The starting design is a 124-residue nanobody that sits against a GIY-YIG domain-containing protein from Bacteroidota.

Target sequence: MSKFHVYILFSEALNKYYIGSTQDINIRLEKHLQSKQGFTSKAKDWVLVYSEEFKIRTEAIRRERQIKKWKSRIMIEKLFKK

Starting nanobody: EVQLLESGGGEVQPGGSLRLSCAASGFTLSSYIMSWYRQAPGKQREWVSIILSGGDTDYAESVKGRFTISRDNAKNTLYLQMSSLRAEDTAVYYCARRQRVSGSGSGRYGGLYWGQGTLVTVKP

Folding the sequences together gives this model.
Amino acid sequence: MSKFHVYILFSEALNKYYIGSTQDINIRLEKHLQSKQGFTSKAKDWVLVYSEEFKIRTEAIRRERQIKKWKSRIMIEKLFKK
Amino acid sequence: EVQLLESGGGEVQPGGSLRLSCAASGFTLSSYIMSWYRQAPGKQREWVSIILSGGDTDYAESVKGRFTISRDNAKNTLYLQMSSLRAEDTAVYYCARRQRVSGSGSGRYGGLYWGQGTLVTVKP
Repeated sequence: MSKFHVYILFSEALNKYYIGSTQDINIRLEKHLQSKQGFTSKAKDWVLVYSEEFKIRTEAIRRERQIKKWKSRIMIEKLFKK
Repeated sequence: EVQLLESGGGEVQPGGSLRLSCAASGFTLSSYIMSWYRQAPGKQREWVSIILSGGDTDYAESVKGRFTISRDNAKNTLYLQMSSLRAEDTAVYYCARRQRVSGSGSGRYGGLYWGQGTLVTVKP
């Protein structure tokens, strides 16, 4: 079965998080680091901090949108910090 | 056990050159995205250069044209060739292995794997 992922990256240089979704996190990370445009192109120190796996693409997209709507560093950090 | 061991640091005059090495063990270096970072006294660690698993490279603007990242897969070793060195390049330089997700992509992830660092001092 194909799997879908929501993932969260952190850049220490920017002190910012990025949220996305993909079928393959490794491929997507490499594309972010190759990128010349968009938000993630502003840094090359992006680090994966969190991911969630889904069986259904629309559930991953819904979760991605949910996390993005928080607009809250504290809420995002609660996903992977103790 | 994953280990990264930096070497090649030392004192150098302005305009001089140094080659840093990072010997990797416990993993195949070419299967990972690798980076160099540096930390000057009293400053945050900053990104310097990256080599992607496919071999593409990039550099921070402050070092572009002066530093070259490379690797020798047979020796499992990452390099940073530094030239036209300046006082502001004085720092501890760190080799870092970036993350790669194995199998399922669910979880929480630690940071990068870091070496212990090698000191580069560019004398006034």

Numbering runs sequentially along each chain, without an antibody scheme. The binder's CDR1 and CDR2 loops rest on the target helix carrying Glu30, Leu33 and Gln34, while its framework meets the target loop at Lys44 and Asp45. CDR3 follows the target strand from Val47 to Glu53.

Each trial mutates the working design, the best so far, and is compared with it. All structures and outcomes here are computed predictions, not assay measurements.

Q: Is L52R/D56T harmful or helpful?

A: Harmful, by prediction. In CDR2, Leu52 lies against target Glu30, Leu33 and Gln34, whereas arginine keeps only Gln34. Position 56 just grazes that glutamine before and after. Lost helix packing is a plausible cause, though the mutations are not tested separately.

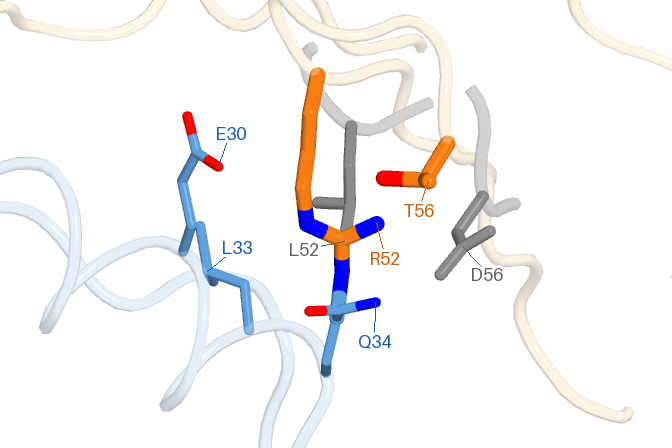
L52R/D56T beside target Glu30, Leu33 and Gln34, with old side chains gray, new ones orange and target residues blue. Only one of the repeated predictions is pictured each time, with dashes for its possible hydrogen bonds; a bond that most other predictions lack is treated as absent in the text.

Q: Could S106M/Y109A cost the binder some of its grip on the target?

A: Yes, the predicted grip loosens. In CDR3, Tyr109 covers target Leu48 through Ser51 and hydrogen-bonds to Val49 and Ser51, while alanine hardly reaches the strand. Met106 trades a bond to the target's Glu53 backbone for contact with Glu52. The missing ring probably matters more.

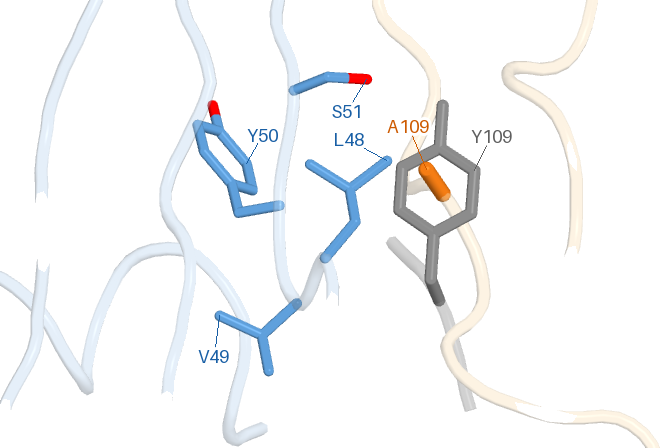
Y109A beside target Leu48, Val49, Tyr50 and Ser51.

Q: How would binding shift if the binder took on I33S/G107F?

A: It is predicted to weaken. In CDR1, Ile33 rests on target Glu30 and Leu33; serine bonds to Glu30 but gives up that nonpolar cover. In CDR3, Phe107 keeps only part of glycine's hydrogen bonding to target Ser51. Either loss could contribute.

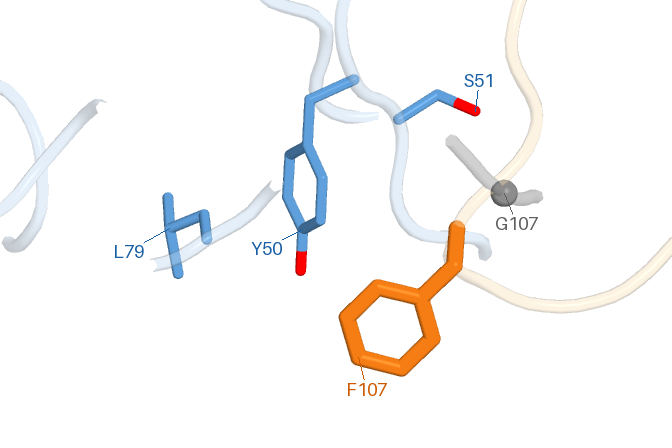
G107F beside target Tyr50, Ser51 and Leu79.

Q: Does D56L/S106Y harm or help?

A: It harms, in the model. Leu56 makes fuller contact with target Gln34, and Tyr106 bonds to the target backbone at Val49, where serine reached Glu53. The binder's Arg98 also leaves target Leu33, and its Gln99 leaves target Leu48, suggesting an unfavorable rearrangement of CDR3.

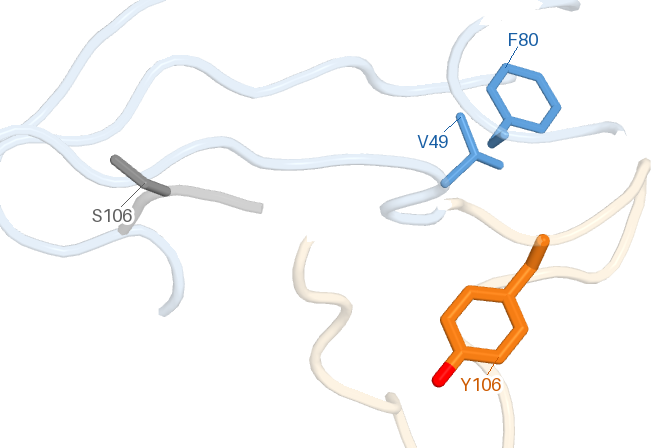
S106Y near target Val49 and Phe80, with the old binder laid onto the new pose.

Q: Could S104R/G107L loosen the binder's hold?

A: Yes, the predicted hold is far weaker. Ser104 only brushes target Lys3 and Glu53, while Gly107 bonds to target Ser51 through its backbone. Larger side chains might disturb this stretch of CDR3, but the variant cannot be placed reliably, so no new contacts explain the result.

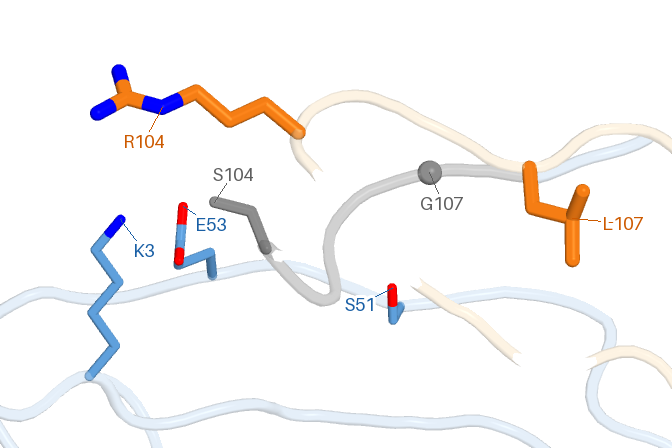
S104R/G107L near target Lys3, Ser51 and Glu53, with the variant laid onto the earlier design's pose.

Q: How would binding respond to R98Y/S106T?

A: It is predicted to strengthen, and both mutations enter the working design. Near the start of CDR3, Tyr98 keeps arginine's contact with target Leu33, though not its bond to the Trp46 backbone. Thr106 exchanges serine's bond to target Glu53 for packing against Tyr50, and the binder's Ile33 gains target Leu29. A ring and an extra methyl group may suit these largely nonpolar surfaces, but neither can take the credit alone.

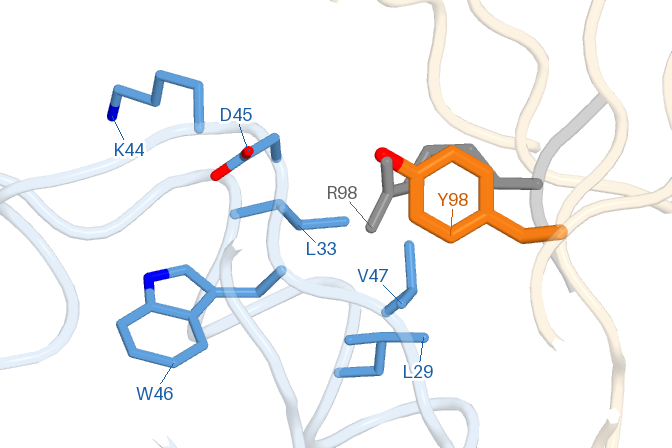
R98Y among target Leu29, Leu33 and Lys44 through Val47.

Q: Is I33F/G107Y harmful or helpful?

A: Very harmful, by prediction. Ile33 fits against target Leu29, Glu30 and Leu33, and Gly107 pairs with the target's Ser51 backbone. Aromatic rings could crowd either site, although the variant has no dependable pose to confirm this.

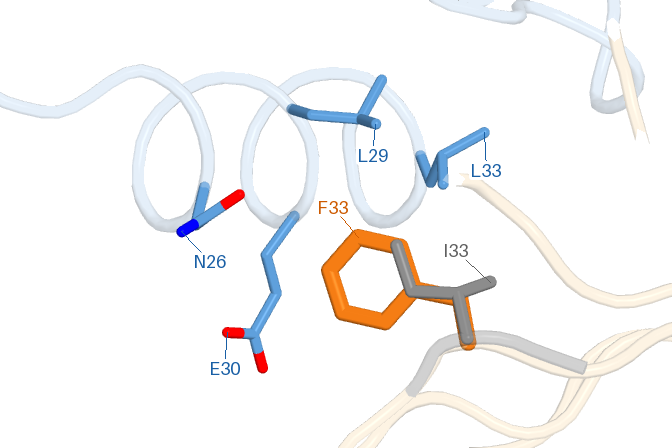
I33F beside target Asn26, Leu29, Glu30 and Leu33.

Q: Could R108Y/Y109T cost the binder some grip?

A: No, the modelled grip stays about as before, and the working design is unchanged. Arg108 loses its hold on target Tyr50, Leu79 and Phe80, Tyr109's broad strand coverage disappears, and both replacements merely skim the strand. Meanwhile, the binder's Tyr98 gains target Leu29 and a bond to the Trp46 backbone. That may compensate, but the contacts do not fully explain the tie.

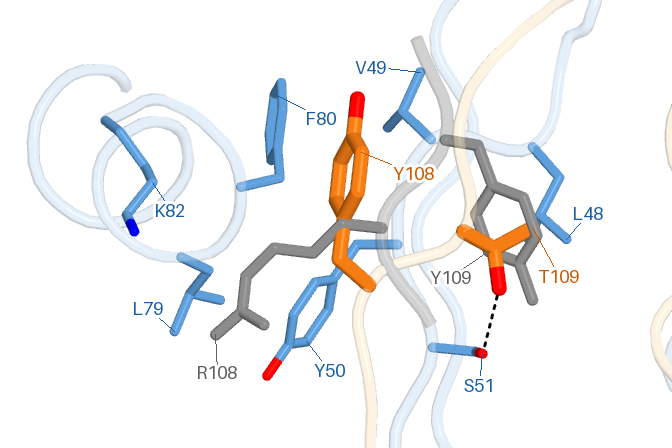
R108Y/Y109T near target Leu48 through Ser51, Leu79 and Phe80.

Q: How would binding shift with S53K/T106W?

A: It is expected to weaken. In CDR2, Lys53 replaces serine's hydrogen bond to target Glu30 with a salt bridge, while Trp106 rests on target Ser51 instead of Tyr50. Other binder residues lose touch with target Ile25, Leu29 and Gln34, so the added bulk may unsettle the fit along the helix.

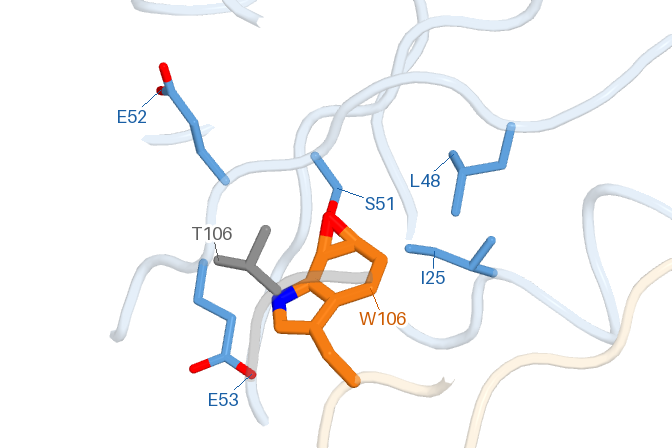
T106W near target Ser51, Glu52 and Glu53, with the old binder laid onto the new pose.

Q: Does I50E/S53Y harm or help?

A: It harms greatly, in the model. Ile50 touches target Leu33, and Ser53 bonds to target Glu30. No trustworthy pose emerges for the variant, but burying a charge against leucine or replacing a small hydrogen-bond donor with a bulky one could each be costly.

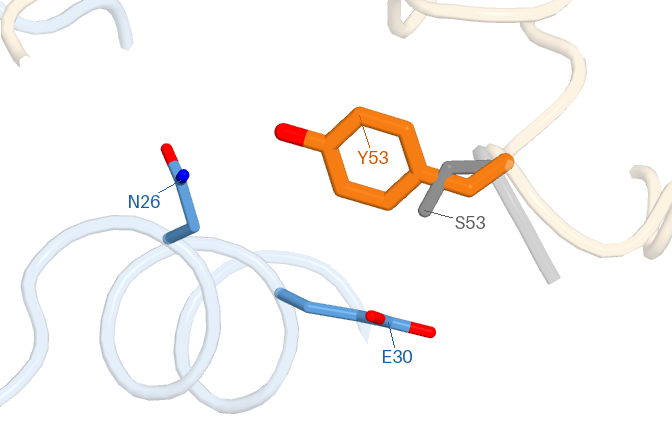
S53Y beside target Asn26 and Glu30.

Q: Could S104T/R108Y loosen the binder's hold?

A: Yes, the predicted hold slackens. Position 104 stays at the fringe of target Glu53. Arg108 lies against target Tyr50 and Phe80 and bonds to the Leu79 backbone, whereas tyrosine retains only Phe80. Arginine's long, flexible chain and polar tip seem better able to span this site.

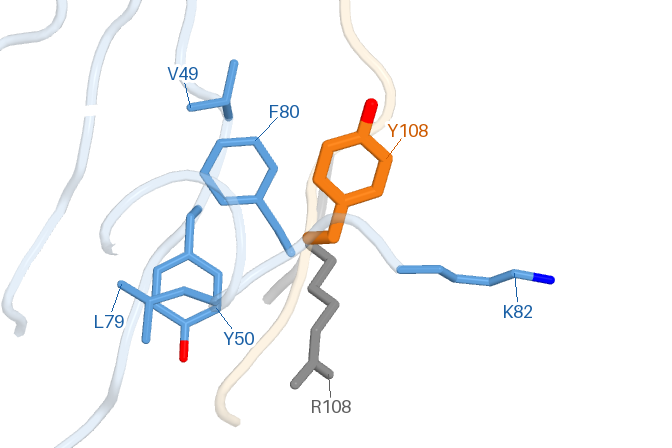
R108Y beside target Tyr50, Leu79 and Phe80.

Q: How would binding change if the binder took on L52P/Y109S?

A: It is predicted to weaken sharply. Pro52 keeps target Gln34 but loses leucine's contacts with Glu30 and Leu33. Ser109 still touches target Leu48 and pairs with the Val49 backbone, yet lacks tyrosine's reach to Tyr50 and Ser51. Thinning the helix and strand contacts together may explain the large drop.

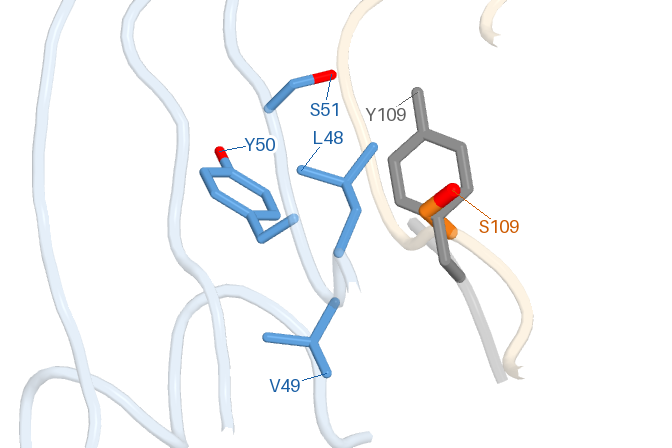
Y109S beside target Leu48, Val49, Tyr50 and Ser51.

Q: Is D58S/Y98D harmful or helpful?

A: Very harmful, as computed. The mutations remove Asp58, which forms a salt bridge with target Lys44, and Tyr98, which leans on target Leu33. Aspartate is probably a poor partner for that leucine, though the variant's placement is too uncertain to show new contacts.

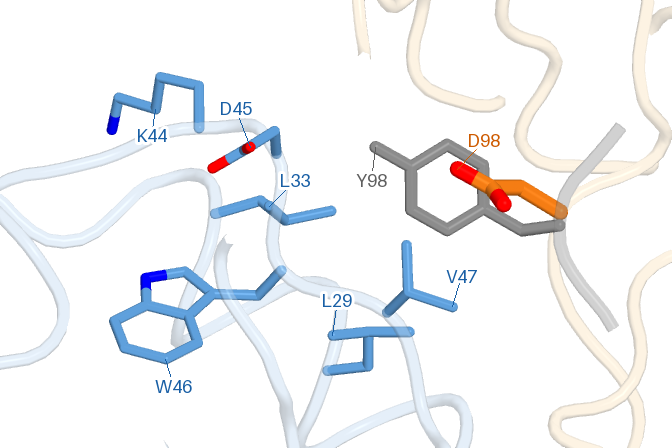
Y98D among target Leu29, Leu33 and Lys44 through Val47.

Q: Could Y109N/G110Y cost the binder some of its grip?

A: No, the predicted grip tightens, and both mutations join the working design. Asn109 makes no lasting contact, but Tyr110, replacing a glycine that also made none, takes over the packing on target Leu48 through Ser51 and the bond to Ser51. The binder's Tyr98 gains target Leu29 and a bond to the Trp46 backbone, although its Asp58 loses the salt bridge to target Lys44. Moving the ring along by a residue may let CDR3 settle better against both helix and strand.

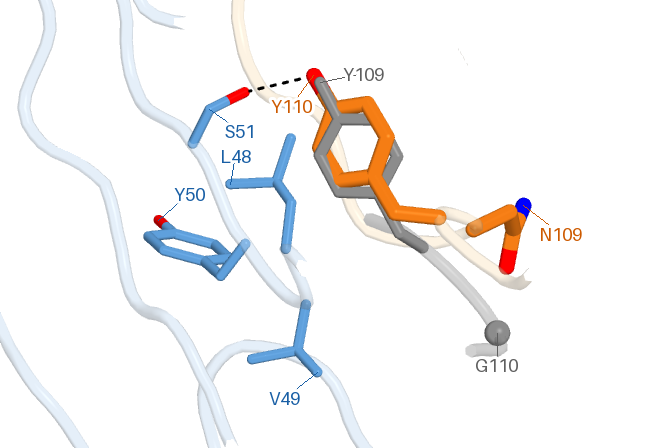
Y109N/G110Y beside target Leu48, Val49, Tyr50 and Ser51.

Q: How would binding respond to Y98R/T106S?

A: It is expected to weaken. Both positions return to their starting residues. Arg98 touches target Leu29 and bonds to the Lys44 and Trp46 backbones, but lacks tyrosine's packing on Leu33, Trp46 and Val47. Ser106 keeps target Tyr50 and adds Phe80, so the lost ring seems the likelier cause.

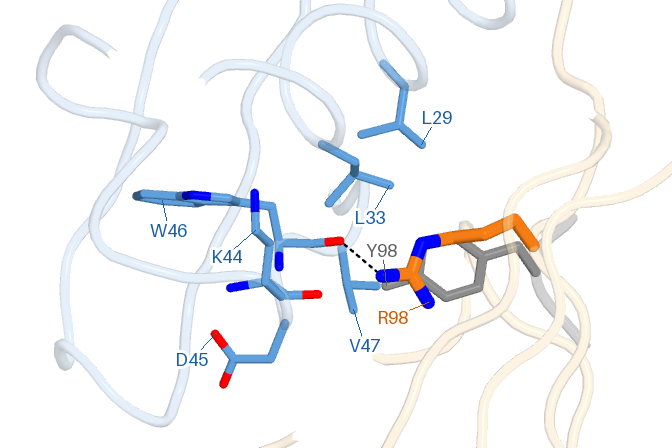
Y98R among target Leu29, Leu33 and Lys44 through Val47.

Q: Does T106S/Y110G harm or help?

A: It harms, by prediction. Gly110 gives up all of tyrosine's strand contacts, and Ser106 moves from target Tyr50 to Glu52 and Glu53. The binder's Asn109 picks up target Leu48 and the Val49 backbone, which apparently does not make up for the losses.

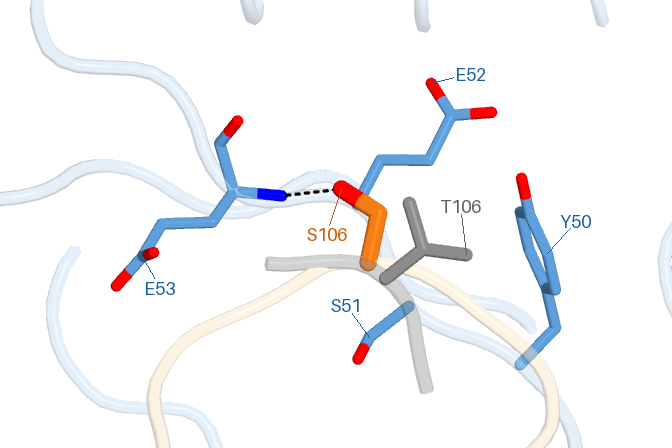
T106S beside target Tyr50, Ser51, Glu52 and Glu53.

Q: Could D58W/G107L loosen the binder's hold?

A: No, the modelled hold is much the same, and the mutations are not kept. Trp58 rests on target Lys44, as aspartate does. Leu107 loses glycine's bonds to target Ser51, but the binder's Gly111 gains a backbone bond with target Leu48, perhaps offsetting this. Glycine at 107 thus appears replaceable in this setting.

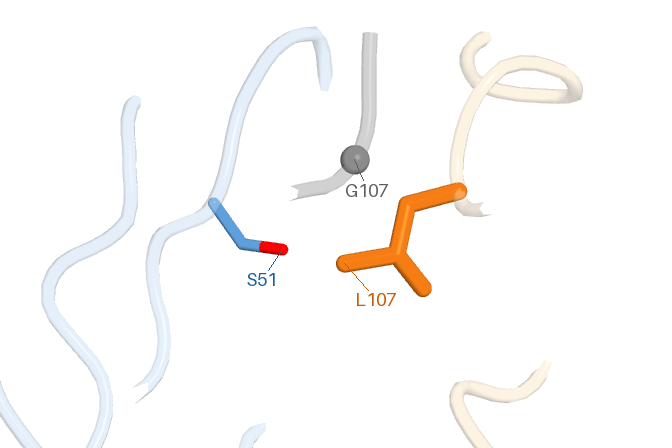
G107L beside target Ser51.

Q: How would binding shift with S53D/Y98P?

A: It is predicted to weaken greatly. Aspartate puts a negative charge where Ser53 bonds to target Glu30, inviting repulsion. Proline removes the aromatic ring that contacts target Leu29, Leu33, Trp46 and Val47, and may distort CDR3. Both are inferences, since the variant finds no reliable pose.

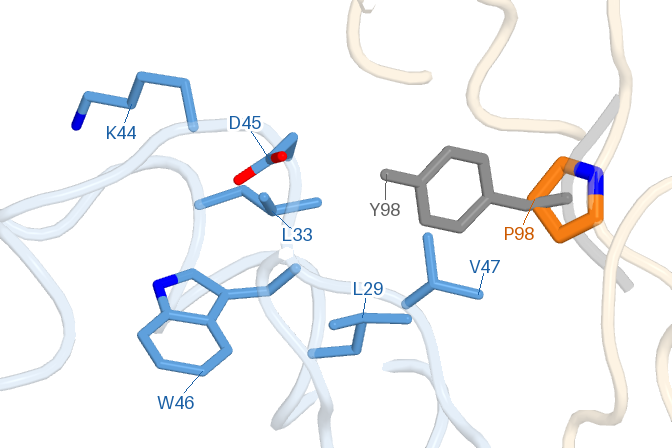
Y98P near target Leu29, Leu33, Trp46 and Val47, with the variant laid onto the earlier design's pose.

The best design overall carries R98Y/S106T/Y109N/G110Y. It is predicted to bind far better than the start, with moderate confidence in its modelled interface.

Final nanobody: EVQLLESGGGEVQPGGSLRLSCAASGFTLSSYIMSWYRQAPGKQREWVSIILSGGDTDYAESVKGRFTISRDNAKNTLYLQMSSLRAEDTAVYYCARYQRVSGSGTGRNYGLYWGQGTLVTVKP

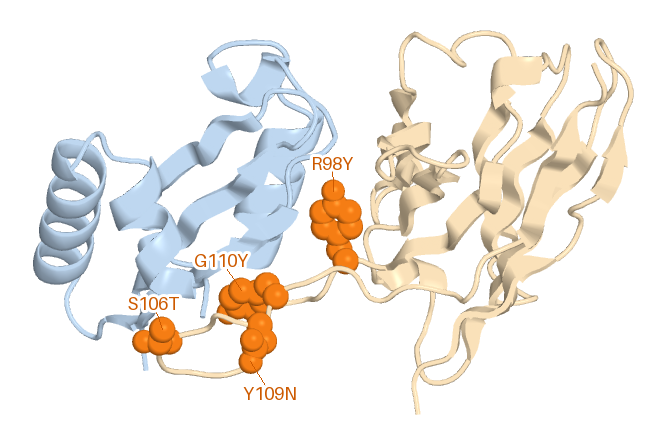
The whole final complex, with the target pale blue, the binder pale orange and side chains that differ from the start as orange spheres.

For this target, the predictions favor a binder that covers both helix and strand. In CDR3, they favor tyrosine at 98 against target Leu29, Leu33, Trp46 and Val47, together with a compact threonine at 106 on target Tyr50. They also favor a tyrosine across target Leu48 through Ser51, best placed at 110 with asparagine at 109. Each of these gains comes from a pair of mutations. Arginine at 108 reaches target Leu79 and Phe80, and glycine at 107 is the safest choice for backbone pairing with target Ser51, though leucine is tolerated in one combination.

On the helix, the predictions favor aliphatic side chains at binder positions 33, 50 and 52 around target Leu33, and a small hydrogen-bond donor at 53 facing target Glu30. Position 58, beside target Lys44, can accept aspartate or tryptophan. Judging from paired mutations, the things to avoid are charge at 50, 52 or 98, proline at 52 or 98, serine or phenylalanine at 33, bulky or charged residues at 53, large residues at 106, and leaving the target strand without a nearby binder tyrosine.